# An antibody Fv against an HxlR family transcriptional regulator

The target, an HxlR family transcriptional regulator from Pseudomonadota: MRTEMTATSEREVPMPRRPEVCPVEDWLSFLGHRWNALVLWQLSAGPKRHGDLMARLPGITAKVLSERLDGLSRRGLVERDAVAAFPRGVVYSLTSGGRQVVAILDQFETLPQSFARLDAAL

The starting Fv, numbered sequentially along each chain: VH: EVQLVESGGGLVQPGGSLRLSCAASGFTFSYYYDHWVRQAPGKGLEWVASIDSENGITSYADSVKGRFTISADTSKNTAYLQMNSLRAEDTAVYYCARSLPTLFSLLANQPIARFQYWGQGTLVTVSS VL: DIQMTQSPSSLSASVGDRVTITCRASQSVAFFLAWYQQKPGKAPKLLIYSADKLQSGVPSRFSGSRSGTDFTLTISSLQPEDFATYYCQQYFEAPLTFGQGTKVEIK

Co-folded model of the target and the binder:
């Protein structure tokens, strides 16, 4: 009940949404975990097995990759399929939601490298 | 008005060496990749080498590995290509290029890029 | 290594024509594909990045599209200044590779 006591301005300032009900803050937190974006990036070029992803992402452990794939799957960004052809196993691929997230992340390159350094050039 | 200017091209005998320079000016970016791309007379574009000078990461085409070395002197805003053991098939116009990193190139720590800025090229002719 | 195959190798068209150039990757590069224009005696110029994004300062008559591993550069109404050679380039992984080029000649 602390926020009701701060009404000294001309207008009341609403409380920001809590993270557990704010989809934007929740997504920013999730995508900020290491490897999530890199796994999505690699899968953007097509389906891959766990070992293929390990080879493409030096430094990731098998345990961490499995945890990331599980998290991405729970978020509906990655799906897995059994492959009957030799060698048998599981193939991971992006969902349409996963492809949408990769496209959004790609737009980071349109931001300046640093706003502070833009000022220094002036 | 950003500018890349190559220099150091010329005529050299097979087995010889040559050093190309790429002087950059007008760039306000503090983090970028430098590249060399070559074009044999009447032929298409071929990527040669890339460098992330901030992290010391280099990458080379198989055709030049062990013979060419890309480097940079950030204090001079200049990239270099040291070419050794030159062959006739190395005859080309050599372009330098500069690119901004992408989110994925940064996360992967690889100087993979599209080429946003180009110099006008310098001709290297390898002939006896 | 990812090979990029362009077609046609050359074409002739009239001012005002719609021109399409295709580029096929030997394996998926997702949308990490660029298109360049090169005029005789000049350095290449970036036209399109991320398969379909127009580079700043490039006329809106240029566009790109992707279907799987097939990429298309379209010039909706060819202008006299568009005669050039066009290259695709993948930047998903090293080695960075270009298509062989497509020469566009104006009748």
């Amino acid at each position: 009940m602390r926020t009701e006591m701060t009404a000294t301005s001309e207008r009341e300032v609403p409380m920001p949404r809590r993270p557990e009900v704010c989809p934007v803050e929740d997504w920013l937190s999730f995508l900020g975990h290491r490897w999530n974006a890199l796994v999505l990036w690699q899968l953007s070029a097509g389906p891959k097995r766990h070992g293929d992803l390990m080879a493409r992402l030096p430094g990731i452990t098998a345990k961490v990759l499995s945890e990331r794939l599980d998290g991405l799957s729970r978020r509906g960004l990655v799906e897995r399929d059994a492959v009957a052809a030799f060698p048998r196993g599981v193939v991971y691929s992006l969902t349409s939601g996963g492809r949408q997230v990769v496209a959004i992340l790609d737009q980071f390159e349109t931001l300046p490298q640093s706003f502070a350094r833009l000022d220094a050039a002036l | 008005e950003v500018q890349l200017v190559e220099s150091g091209g010329g005529l050299v005998q097979p087995g010889g060496s040559l050093r190309l320079s790429c002087a950059a000016s007008g760039f306000t970016f503090s983090y970028y990749y430098d590249h060399w791309v070559r074009q044999a007379p009447g032929k298409g574009l071929e990527w040669v080498a890339s460098i992330d000078s901030e992290n010391g990461i280099t990458s080379y085409a198989d055709s030049v590995k062990g013979r060419f070395t890309i480097s940079a002197d950030t204090s001079k805003n200049t990239a270099y290509l040291q070419m050794n053991s030159l062959r006739a098939e190395d005859t080309a116009v050599y372009y330098c290029a500069r690119s901004l990193p992408t989110l994925f190139s940064l996360l992967a720590n690889q100087p993979i890029a599209r080429f946003q800025y180009w110099g006008q090229g310098t001709l290297v002719t390898v002939s006896s | 290594d990812i090979q990029m195959t362009q077609s046609p190798s050359s074409l002739s068209a009239s001012v005002g024509d719609r021109v399409t150039i295709t580029c096929r990757a030997s394996q998926s590069v997702a949308f990490f594909l660029a298109w360049y224009q090169q005029k005789p005696g000049k350095a290449p110029k970036l036209l399109i990045y991320s398969a379909d994004k127009l580079q700043s300062g490039v006329p809106s008559r240029f566009s790109g599209s992707r279907s799987g591993t097939d990429f298309t550069l379209t010039i909706s109404s060819l202008q006299p200044e568009d005669f050039a050679t066009y290259y695709c380039q993948q930047y998903f992984e090293a080695p960075l590779t270009f298509g062989q080029g497509t020469k566009v000649e104006i009748k």

All structures and binding effects here are computed and would need experiments to confirm them.

## Around target Trp41

Step 1 puts phenylalanine in place of VH Tyr31, histidine in place of VL Phe32 and methionine in place of VL Phe92. The predicted grip on the target loosens sharply, so the starting design remains the template, the best design so far. VH Tyr31 has no consistent contact, but both VL phenylalanines lie against target Trp41, with Phe92 also covering target Gln42 and Ala45. The variant cannot be placed reliably. Disturbing that aromatic cluster is a plausible cause, though no substitution is isolated.

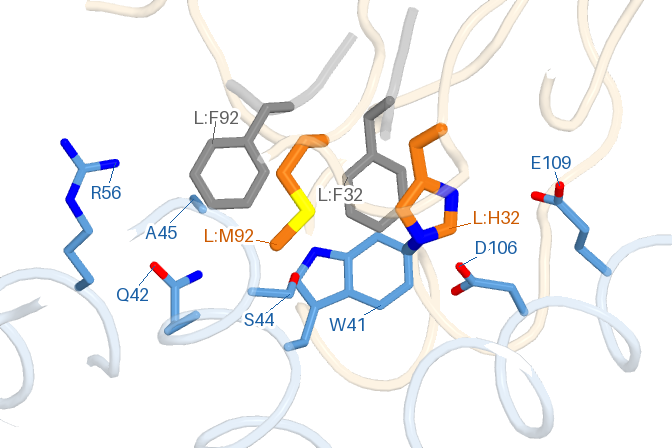
Methionine at VL 92 and histidine at VL 32 near target Trp41, Gln42 and Ala45, with old side chains gray, new ones orange and target residues blue. In every panel, a dashed line is a polar contact in that particular model; a bond that most other predictions lack is treated as absent in the text.

Step 2 builds a variant with leucine in place of VH Phe104. It is predicted to be the stronger binder and becomes the template. The phenylalanine touches target Ala37, Trp41, Val102, Leu105 and Asp106. Leucine gives up Ala37 and Val102, but its backbone, like that of VH Leu103, now hydrogen-bonds to the backbone of target Leu105. VH Leu100 and Thr102 also gain contacts, while VH Leu107 leaves target Leu38. A smaller hydrophobe seems to let CDR3 settle closer.

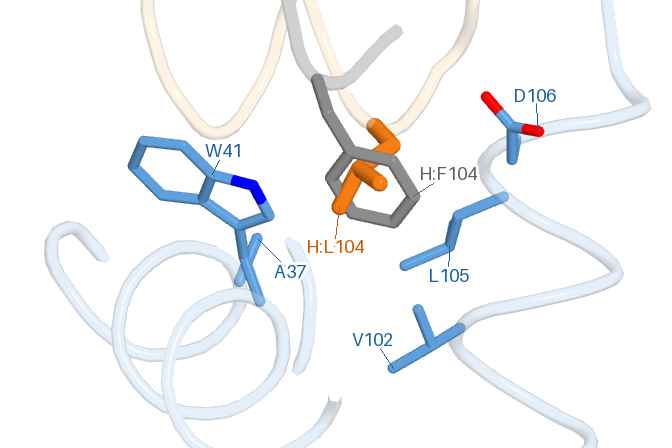
Leucine in place of VH Phe104, with target Ala37, Trp41, Val102, Leu105 and Asp106.

Step 3 combines histidine in place of VH Leu106, valine in place of VL Ser28 and aspartate in place of VL Glu93. The set is computed to be highly unfavorable for binding and is dropped. In the template, VH Leu106 only grazes target Thr110, VL Ser28 hydrogen-bonds to the backbone of target Ala45, and VL Glu93 pairs with target Arg56. Valine has no hydroxyl and aspartate has less reach, so either could matter, but no dependable pose emerges.

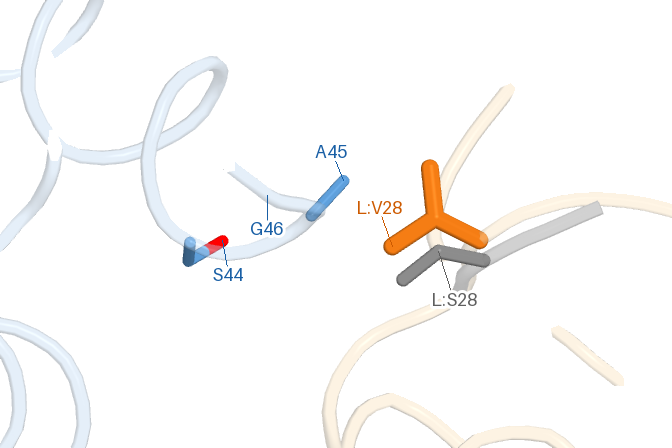
Valine in place of VL Ser28, overlaid on the earlier pose beside target Ser44, Ala45 and Gly46.

Step 4 tries serine in place of VL Phe32. Against the template, predicted binding is much weaker, and we keep phenylalanine. Its ring now touches target Trp41, Val102 and Asp106. Serine is presumably too small and polar to cover that surface, and the model finds no convincing placement.

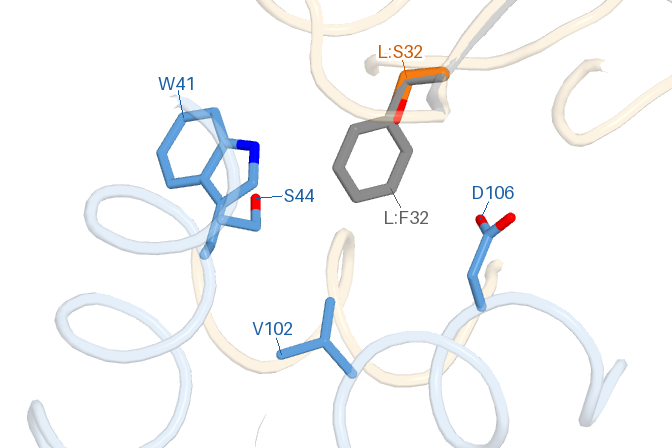
Serine in place of VL Phe32, overlaid on the earlier pose with target Trp41, Val102 and Asp106.

## VH CDR3 and VL CDR1

Step 5 puts threonine in place of VH Leu107. The modelled grip loosens greatly, and the template stands. Leucine rests against target Ala37, whereas the variant has no reliable pose. That modest contact hardly explains so large an effect, although a shorter, polar, beta-branched residue might also reshape the loop.

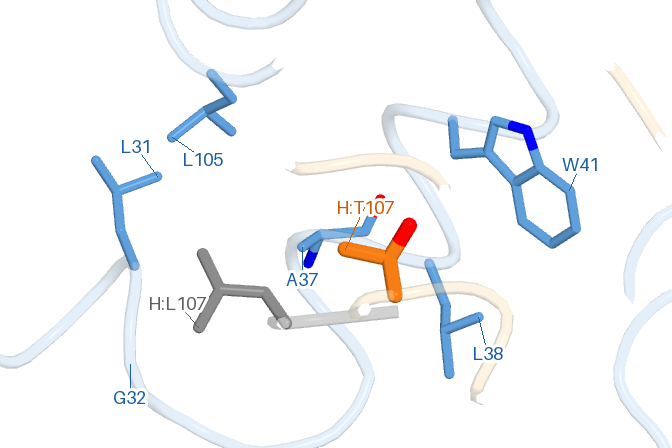
Threonine in place of VH Leu107, overlaid on the earlier pose near target Leu31, Ala37 and Leu105.

Step 6 builds on the template with alanine in place of VH Leu104. This is predicted to be by far the weaker binder, so leucine stays. A methyl group probably cannot fill the space against target Trp41, Leu105 and Asp106, and the binding mode becomes uncertain. Taken with step 2, this suggests an optimum size near leucine.

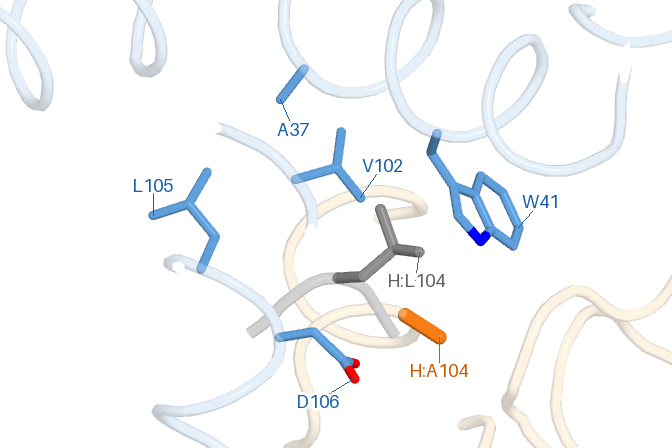
Alanine in place of VH Leu104, with target Trp41, Leu105 and Asp106.

Step 7 tests aspartate in place of VL Phe32. It is computed to be very unfavorable for binding and is discarded. The ring that covers target Trp41 and Val102 is gone, and no trustworthy pose remains. A carboxylate beside target Asp106 may add repulsion, but neutral serine also fares badly, so losing the ring is the simpler explanation.

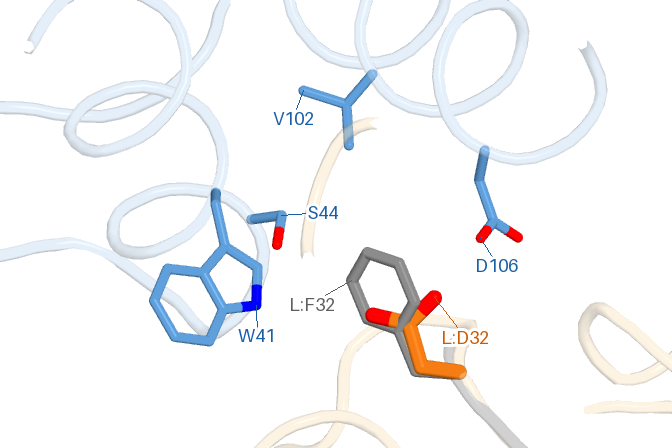
Aspartate in place of VL Phe32, overlaid on the earlier pose with target Trp41, Val102 and Asp106.

## Around target Asp106

Step 8 puts arginine in place of VL Tyr91. Compared with the template, predicted binding is stronger, and the arginine is carried forward. Tyrosine touches and hydrogen-bonds to target Asp106; arginine makes a salt bridge, probably a better match for that carboxylate. Its neighbors adjust: VH Thr102 gains a hydrogen bond to this aspartate, while VH Arg114, VL Phe32 and VL Ser50 lose interactions with it. VH Leu107 and Gln110 also reach target Leu31 and Leu38, respectively.

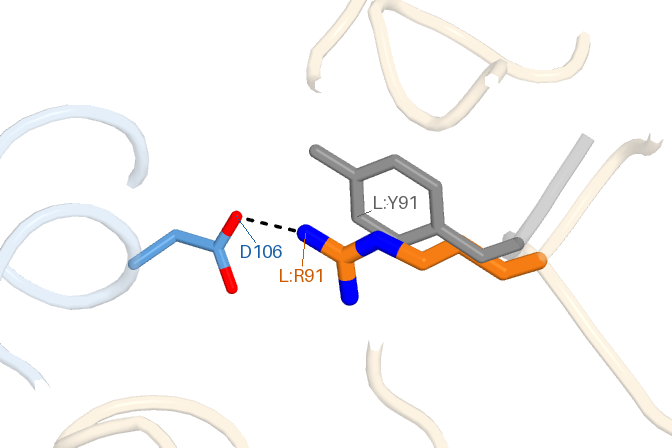
Arginine in place of VL Tyr91, with target Asp106.

Step 9 tries glutamine in place of VL Phe32. The predicted grip loosens markedly, leaving the template unchanged. Glutamine still touches target Trp41 and even adds a hydrogen bond to target Asp106. However, VH Ala108 loses target Trp41, and VL Phe31 loses target Val102 and Ala103. The ring apparently supports the surrounding packing in a way that smaller or more polar side chains do not.

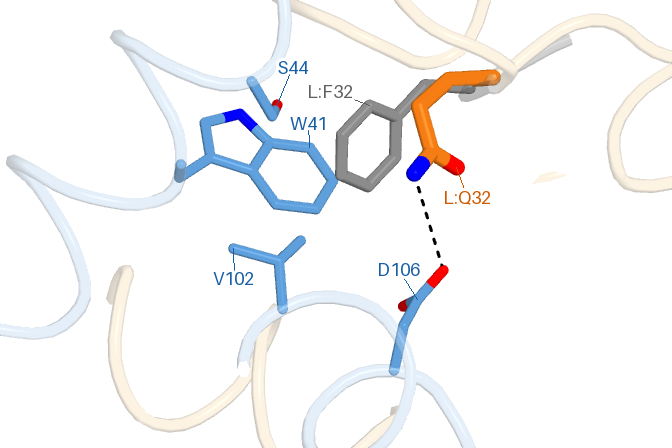
Glutamine in place of VL Phe32, with target Trp41, Val102 and Asp106.

Step 10 gives the template asparagine in place of VH Thr102, phenylalanine in place of VH Leu106 and tyrosine in place of VL Phe92. The variant is modelled as much the weaker binder and is set aside. Asparagine keeps the hydrogen bond to target Asp106 and adds one to its backbone, tyrosine bonds to the backbone of target Trp41 and Gln42, and VH Phe106 finds no lasting partner. Meanwhile VH Pro101 loses its packing against target Thr110, and VH Leu107 loses target Leu31 and Leu105. Extra polar bonds may not repay lost packing, though we cannot single out a substitution.

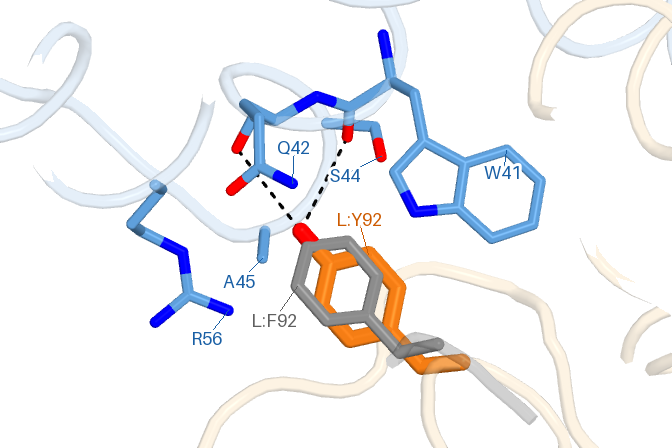
Tyrosine in place of VL Phe92, with target Trp41, Gln42 and Ala45.

Step 11 combines tryptophan in place of VH Leu104, glutamine in place of VH Leu106 and glutamine in place of VL Lys53. Together they are predicted to be strongly unfavorable for binding, and none is kept. Tryptophan reaches target Ala37 and Val102 and hydrogen-bonds to target Asp106, while neither glutamine engages steadily where the old residues made glancing contact. The Fv shifts, gaining contacts with target Arg34 and Gln113 but losing the backbone bonds from VH 104 to target Leu105 and from VH Pro101 to target Thr110. The indole's bulk may displace the loop, though the glutamines could contribute.

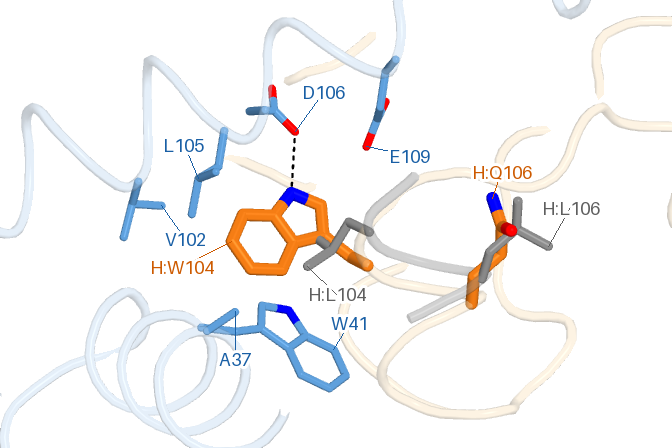
Tryptophan at VH 104 and glutamine at VH 106 near target Trp41, Leu105 and Asp106, with the old binder overlaid on the new pose.

## The target Leu38 patch and the rim

Step 12 puts leucine in place of VH Tyr31, leucine in place of VH Ala108 and arginine in place of VH Gln110. Relative to the template, computed binding is stronger, and all three are adopted. VH 31 still only brushes target Thr110. VH Leu108 meets target Ala37, Leu38 and Trp41, as alanine does, and VH 110 moves from target Leu38 to Trp41. Some packing by VH Pro101, Leu104 and Leu107 is lost. Fuller hydrophobic coverage and a cation beside the indole could both help, but the credit belongs to the set.

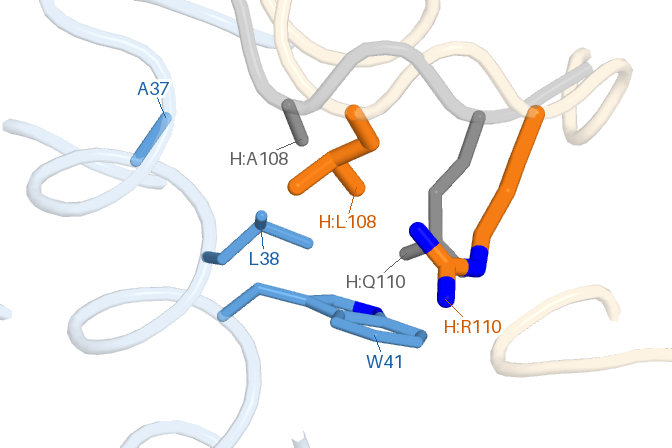
Leucine at VH 108 and arginine at VH 110, with target Ala37, Leu38 and Trp41.

Step 13 introduces glutamine in place of VH Thr28, arginine in place of VH Thr102 and aspartate in place of VH Leu107. The predicted grip slackens severely, and we keep the template. There, VH Thr28 touches target Leu118, VH Thr102 hydrogen-bonds to target Asp106, and VH Leu107 lies on target Gly32, Ala37 and Leu105. The variant has no credible pose. Charge on that nonpolar patch is a likely liability, consistent with step 5, although arginine might also crowd its site.

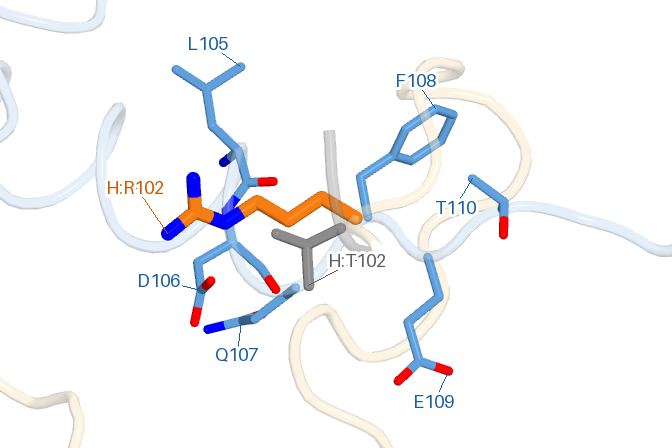
Arginine in place of VH Thr102, overlaid on the earlier pose near target Asp106 and Glu109.

Step 14 builds a variant with tyrosine in place of VH Ser30, tryptophan in place of VL Ser28 and asparagine in place of VL Ser50. It is expected to be the far weaker binder and is not kept. VH Ser30 touches target Gln113, VL Ser28 bonds to the backbone of target Ala45, and VL Ser50 skims target Asp106. Larger residues may not fit, but without a reliable pose the cause stays open.

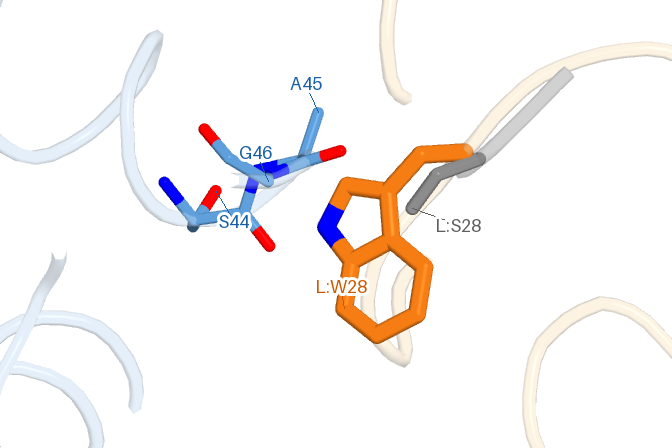
Tryptophan in place of VL Ser28, overlaid on the earlier pose beside target Ser44, Ala45 and Gly46.

## What the target asks of a binder

The best design comes from step 12 and has a confidently modelled interface. With VH Leu31, Leu104, Leu108 and Arg110 and VL Arg91, it is predicted to bind far better than the starting Fv.

Its sequence: VH: EVQLVESGGGLVQPGGSLRLSCAASGFTFSLYYDHWVRQAPGKGLEWVASIDSENGITSYADSVKGRFTISADTSKNTAYLQMNSLRAEDTAVYYCARSLPTLLSLLLNRPIARFQYWGQGTLVTVSS VL: DIQMTQSPSSLSASVGDRVTITCRASQSVAFFLAWYQQKPGKAPKLLIYSADKLQSGVPSRFSGSRSGTDFTLTISSLQPEDFATYYCQQRFEAPLTFGQGTKVEIK

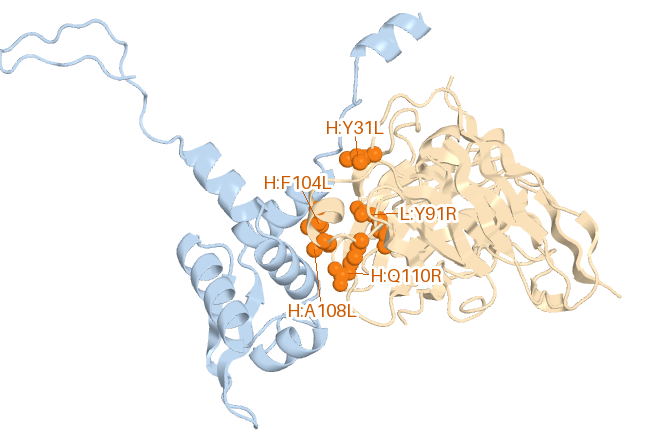
The final complex, with the target pale blue, the Fv pale orange and side chains that differ from the start as orange spheres.

The predictions favor hydrophobic coverage of target Ala37, Leu38, Trp41 and Leu105. That means phenylalanine at VL 32 and leucine at VH 104 and 107, with VH CDR3 close enough for backbone bonds to target Leu105, Phe108 and Thr110. VH Leu108 and Arg110 are supported only as part of a set.

Around this core, they favor complementary charge, most clearly VL Arg91 against target Asp106. The best design also retains VH Arg114 against target Glu109, VL Glu93 against target Arg56, VL Phe31 and Phe92 for packing, and hydrogen bonds from VH Thr102 and VL Ser28, though none is tested alone.

They argue against small or polar replacements in the core, aromatic bulk at VH 104, and hydrogen bonds gained at the expense of packing.